Reshaping a minibinder against a DUF6285 protein

The surface covered by the binder was mostly helical, with hydrophobic side chains set among polar and charged ones. It belonged to a DUF6285 domain-containing protein from Gammaproteobacteria, and the binder was a 77-residue minibinder with three helices. All structures here were modelled, and binding effects were predicted from those models rather than measured.

Target sequence: MSQNSEQTTASDVTSSELLEAVKGFLMDSALPALSGRDQFNARVAANVLGIIDREQQVGPELAALDAAAAQQWLPGDSGSGTALQQLSRALAAREIDADTDFFEYLKQRQLLVAAINNPRYASRKVAEERWRSES

Starting binder: SEGESAFEAAERAAREMIERTEEVLEKVKEAEEPDPELEAKLLRLILAAPPYPNFGGEEVGNLDAIAIDYLSEREAQ

In silico complex, binder last:
Amino acid sequence: MSQNSEQTTASDVTSSELLEAVKGFLMDSALPALSGRDQFNARVAANVLGIIDREQQVGPELAALDAAAAQQWLPGDSGSGTALQQLSRALAAREIDADTDFFEYLKQRQLLVAAINNPRYASRKVAEERWRSES
Amino acid sequence: SEGESAFEAAERAAREMIERTEEVLEKVKEAEEPDPELEAKLLRLILAAPPYPNFGGEEVGNLDAIAIDYLSEREAQ
């Protein structure tokens, strides 16, 4: 219950609360008053704010998953960049043995990515239920 | 350029990523024998998708669906 105890002082709102407020303004106030290209851009902006918010919440888990995969499938020094970049280069060089365990990593990774990018798509929710029940 | 916002430019880049991924996926599906090099290319595209975050267009959202569908079909062996 770490977040519950940390609300004893409300001098600043969280960044998630700020993002939700701006997204709410765009969706509820700005979009109905706009048309054409401006309405399209406002909808994209609202979606981007949602992506940023979810990335802040899910991103650490995604980074930890990629770091663990790099430990499992890459040599101890695989060059520069993030774990994801190292894994991508190793795939392109065909240096990863993409066995069943690697595909399980990709499936779990894709669930996190979809939770950030497109939580509203029904096919993502169906895949999430099926793949998570395998644990 | 003068009429294109940063959001529109990002959406165009995402569309190019989707198109590239679909092209590789079709080659993987059309191969009569499994081709490990084509599959490795597809997996790299799936893994690297996040450099262009999905900006909310319907077509941009389909990149996640392509990845989910492929991984589901591949696991079914």

Each trial made one or two swaps in the working design, the best binder up to that point. Swaps always refer to binder residues.

Trial 1, P51R/E75A, was predicted to boost binding. In the loop after helix 2, binder P51 had lacked a stable partner, whereas arginine formed a salt bridge with target E55 and lay against I116. Its long stem and charged tip plausibly suited that mixed surface. On helix 3, A75 sat more closely against target K107 than glutamate had. Neither swap was tested alone, and both entered the working design.

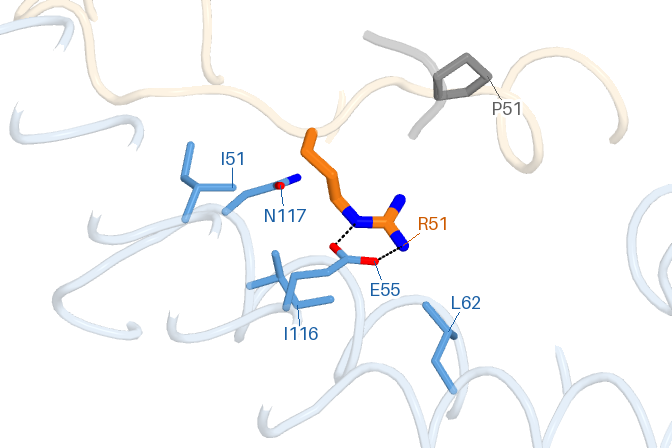
P51R with target I51, E55, L62, I116 and N117 in blue, the old side chain gray and the new one orange, and the old binder overlaid on the new pose. The close-ups each come from a single predicted structure, whose polar contacts are dashed; a bond that most other predictions lack is treated as absent in the text.

In trial 2, I46T made predicted affinity much lower and was discarded. The helix 2 isoleucine had only grazed target Q110, and threonine kept no lasting contact. So small a contact change did not explain so large a loss.

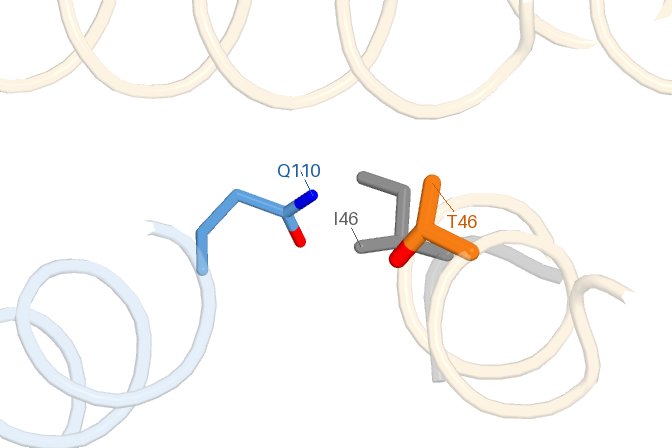
I46T shown with target Q110.

Trial 3, E39M, was predicted to be very harmful and was dropped. Glutamate and methionine at this helix 2 site both just brushed target F103, leaving the cause unclear.

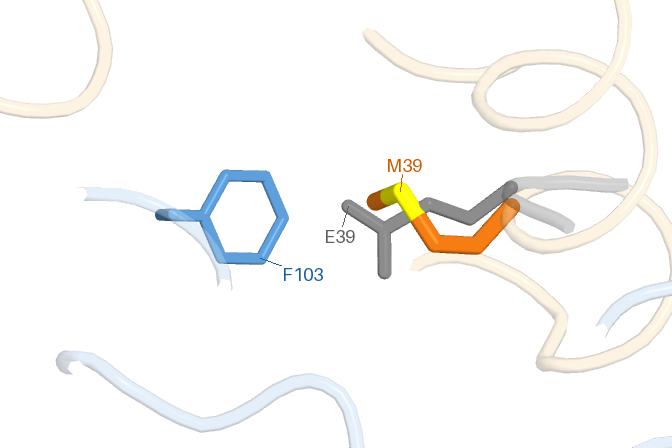
E39M shown with target F103.

With F7R/N54L in trial 4, the design was less likely to bind, by the model. On helix 1, binder F7 had covered target V44, A45 and V48, but arginine only skimmed F40 and N41. In the loop, L54 lost asparagine's backbone hydrogen bond with target N47. A charge may have suited the hydrophobic patch poorly, though either swap could have contributed. Neither was kept.

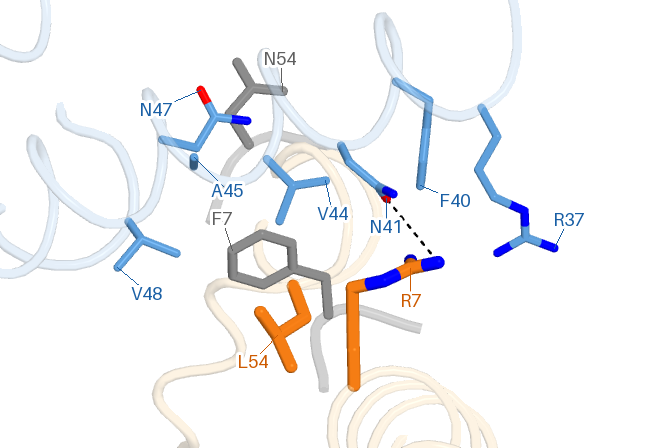
F7R/N54L with target R37, F40, N41, V44, A45, N47 and V48.

Trial 5, L43M, was predicted to diminish binding and was set aside. The helix 2 leucine had nestled against target L91, F103 and L106, and methionine also reached A98 and F102. The wider reach did not pay, perhaps because a flexible, unbranched chain costs more to hold in place.

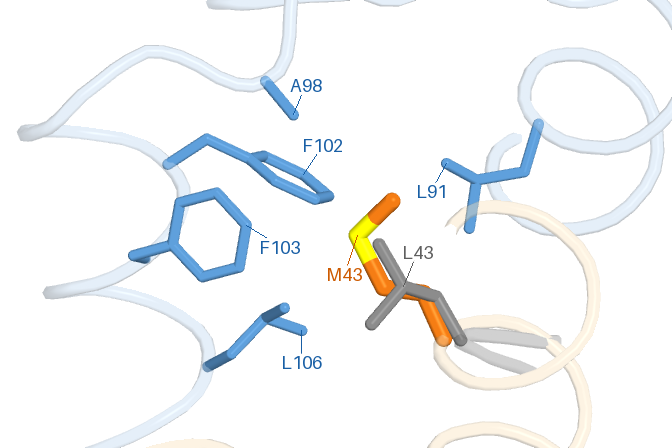
L43M with target L91, A98, F102, F103 and L106.

In trial 6, E8K/P53K left predicted affinity about the same. Binder K8 lost glutamate's salt bridge to target R37, and K53 left proline's place on target N47 and V48 to hover near N117 and N118. Gains elsewhere, including binder Y52 against target I51, may have compensated. The working design stood.

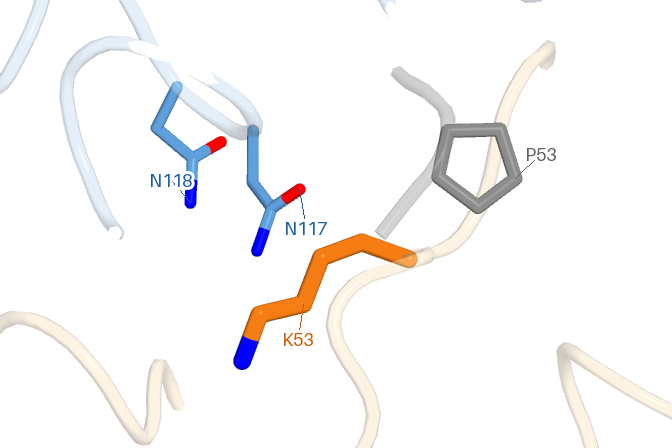
P53K with target N117 and N118, the old binder overlaid on the new pose.

Trial 7, D64L, was predicted to be helpful and was adopted. On helix 3, aspartate's hydrogen bond to target N117 gave way to leucine resting on target Q110, whose side chain has a nonpolar stem. The binder also shifted, and its L47 gained packing with target L87 and Y105 and a backbone hydrogen bond with R109, while some other contacts disappeared. The benefit may have come from this reseating as well as from the local packing.

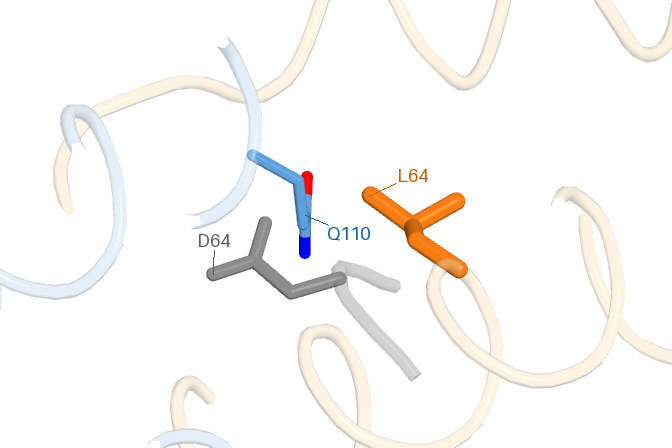
D64L with target Q110, the old binder overlaid on the new pose.

After P53V in trial 8, predicted affinity was higher, and the swap was carried forward. The loop proline had engaged target V44, N47 and V48, while valine instead made a backbone hydrogen bond with target N117. Binder A49 and R51 settled onto target V113, and R51 gained its own backbone hydrogen bond with N117. Valine may have favored a loop shape that followed this target helix more closely.

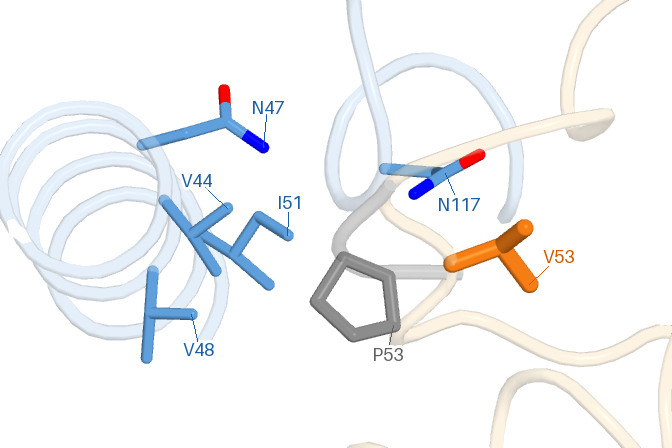
P53V with target V44, N47, V48, I51 and N117.

Trial 9, F7L/Y52H, was predicted to be harmless but offered no gain and was not kept. Leucine still met target V48, and histidine preserved tyrosine's packing on target I51 and hydrogen bond to E55. Each replacement apparently supplied enough of the original chemistry.

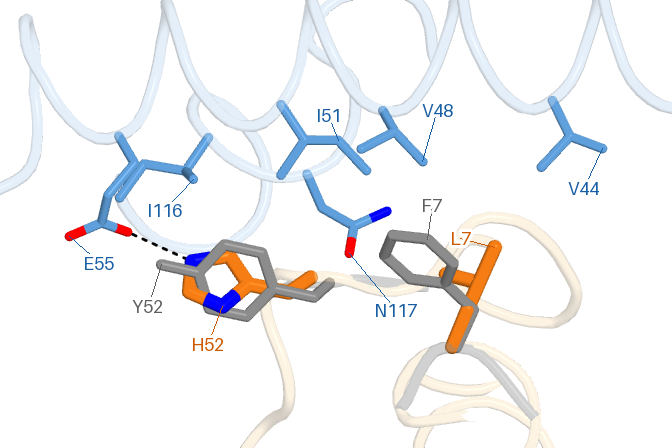
F7L/Y52H with target V44, V48, I51, E55, I116 and N117.

N54I, in trial 10, left the design about as likely to bind, by the model. The loop traded a hydrogen bond to target N47 for hydrophobic contact with V44 and V48, seemingly an even exchange. Asparagine stayed.

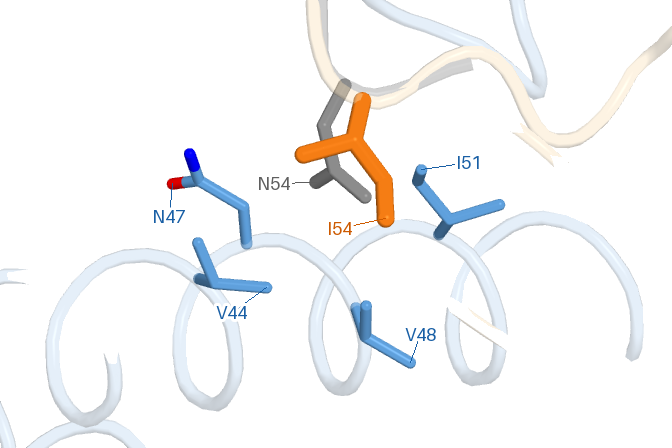
N54I with target V44, N47, V48 and I51.

Trial 11, L64Y/L71Y, was predicted to diminish binding sharply and was rejected. The helix 3 leucines had rested on target Q110 and F103, respectively, and neither tyrosine found a stable partner. The binder moved, and its loop lost packing on target V113 and I116. The rings may have been too bulky, though their separate effects were unknown.

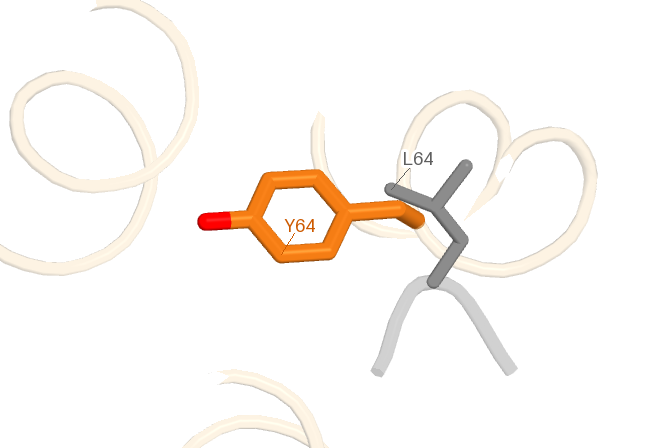
L64Y with the old binder overlaid on the new pose and no target residue near enough to draw.

In trial 12, N54L/L64N gave lower predicted affinity and was not retained. Binder L54 exchanged the hydrogen bond to target N47 for contact with V48, while N64 hydrogen-bonded to target Q110 in place of leucine's packing. Since position 54 had tolerated isoleucine, losing L64 was a plausible cause, but N54L was never tested alone.

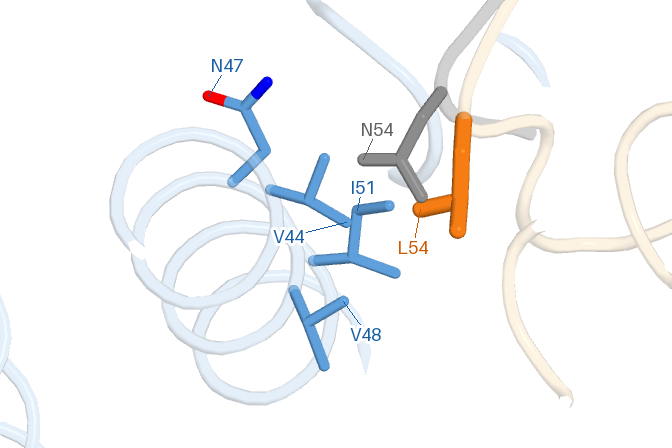
N54L with target V44, N47, V48 and I51.

Trial 13, S72D, was predicted to be neutral, so serine remained on helix 3. Aspartate kept the contact with target F103 and added a salt bridge to K107, but it also approached target E134. Repulsion from that like charge may have cancelled the attraction.

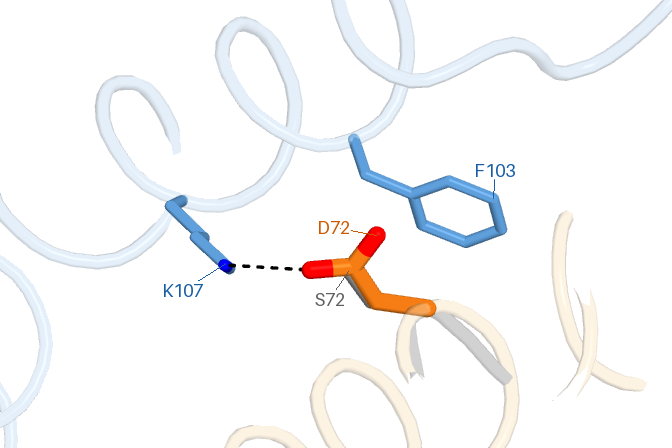
S72D with target F103 and K107.

With L43I/R44I in trial 14, predicted affinity hardly changed. Binder I43 added target F102 and L106 to leucine's contacts, while I44 stayed against target L91 and A92 but replaced arginine's hydrogen bonding to S88 with packing. Neighboring binder I46, L47 and A49 each gave up contact, possibly offsetting the gains. The pair was not adopted.

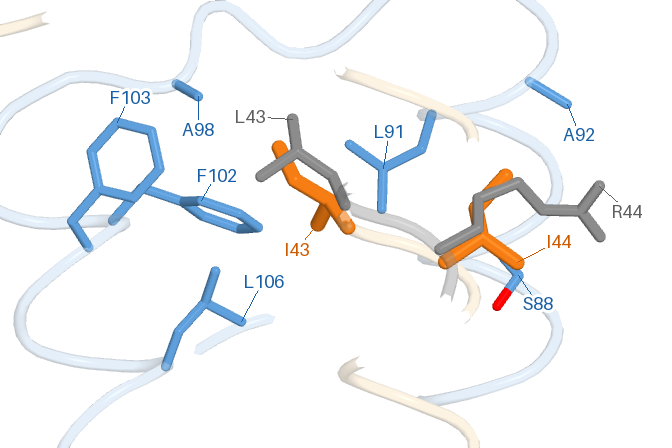
L43I/R44I with target S88, L91, A92, A98, F102, F103 and L106.

Trial 15, L71S, made the design far less likely to bind, by the model, and was discarded. Leucine had lain against target F103, but the serine variant could not be placed reliably. A small polar side chain presumably could not replace leucine's hydrophobic fit against the ring.

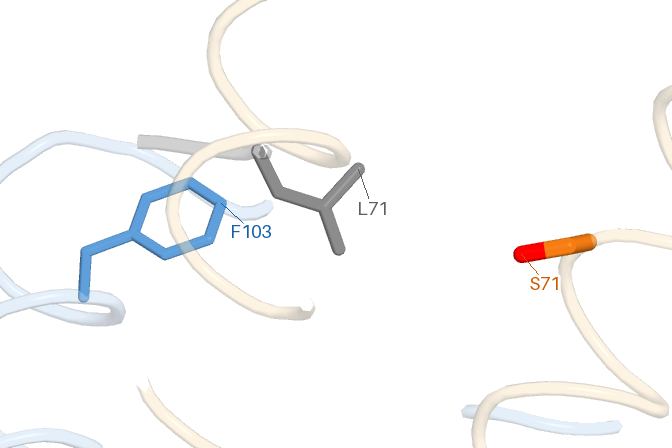
L71S with target F103, the variant overlaid on the earlier design's pose.

In trial 16, F7V was predicted to be harmless, without displacing the working design. Valine touched target V44 where phenylalanine had touched V48, suggesting that this patch accepted hydrophobic side chains of several sizes.

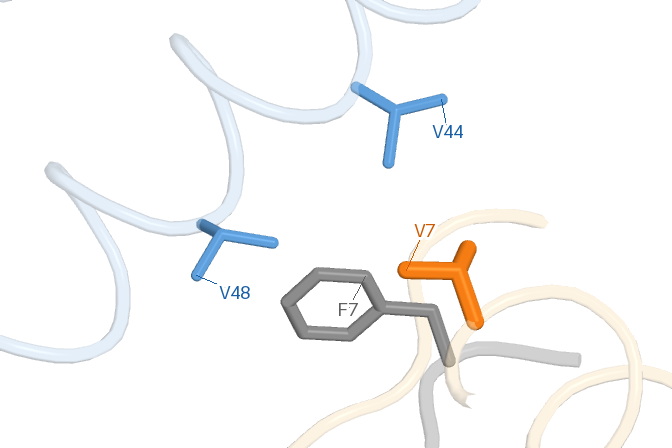
F7V with target V44 and V48.

Trial 17, R51N/I68F, was predicted to be strongly harmful and was dropped. Asparagine lost all of arginine's contacts, including the salt bridge to target E55 and packing on L62, V113 and I116. On helix 3, F68 kept target L106 and K107 and gained F103, but lost Q110 and W131. Either the shorter loop residue or the bulkier helix residue could have done the damage.

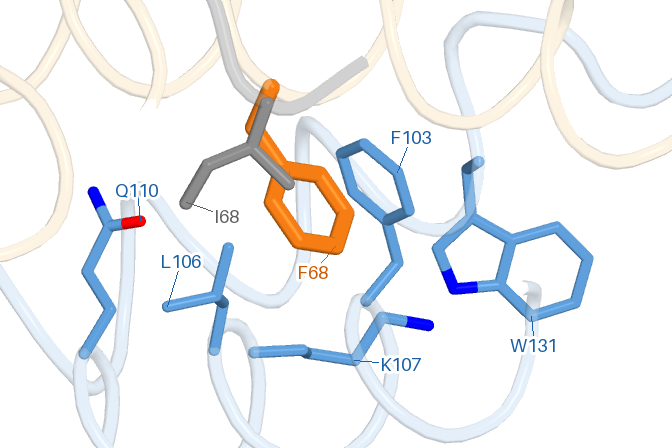
I68F with target F103, L106, K107, Q110 and W131.

G61N, in trial 18, left predicted affinity essentially level and was not kept. The helix 3 glycine had made only glancing contact with target Q110 and S123, and asparagine hydrogen-bonded to Q110. Such a bond may do little more than replace one with water.

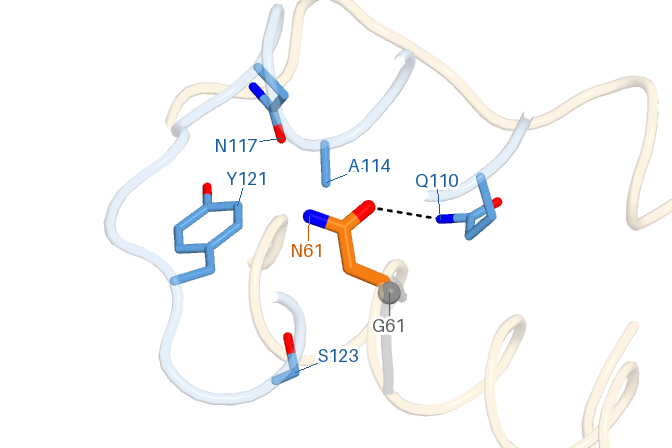
G61N with target Q110, A114, N117, Y121 and S123.

The best design overall was the working design from trial 8, carrying P51R/P53V/D64L/E75A. Its predicted affinity was much higher than that of the starting binder, and its interface was modelled with confidence.

Final binder: SEGESAFEAAERAAREMIERTEEVLEKVKEAEEPDPELEAKLLRLILAAPRYVNFGGEEVGNLLAIAIDYLSERAAQ

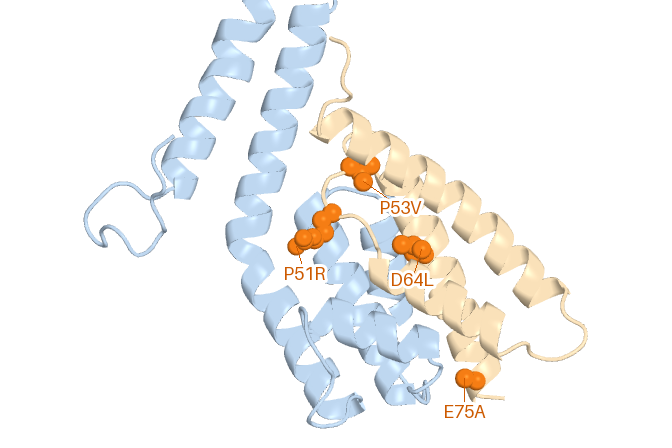
The whole final complex, with the target pale blue, the binder pale orange and side chains that differ from the start as orange spheres.

For this target, the predictions favored a closely fitted hydrophobic center. Binder L43, I46 and L47 on helix 2, with L64, I68 and L71 on helix 3, covered the surface around target L87, L91, F103, L106, Q110 and W131. Branched aliphatic side chains suited this region, with single swaps supporting leucine at 43, 64 and 71 and isoleucine at 46. In the loop, the favored design had a long, positive R51 reaching target E55, and V53 with a backbone hydrogen bond to target N117. There was more freedom at binder position 7 among hydrophobic residues, and at 44, 52, 54, 61 and 72, which each tolerated a replacement.

The predictions argued against small polar residues at binder positions 46 and 71, and against methionine at 39 or 43. Paired swaps also cast doubt on arginine at 7, asparagine at 51 or 64, leucine at 54, and aromatic rings at 64, 68 or 71. Above all, they favored keeping both helices and the loop seated together, rather than simply adding contacts.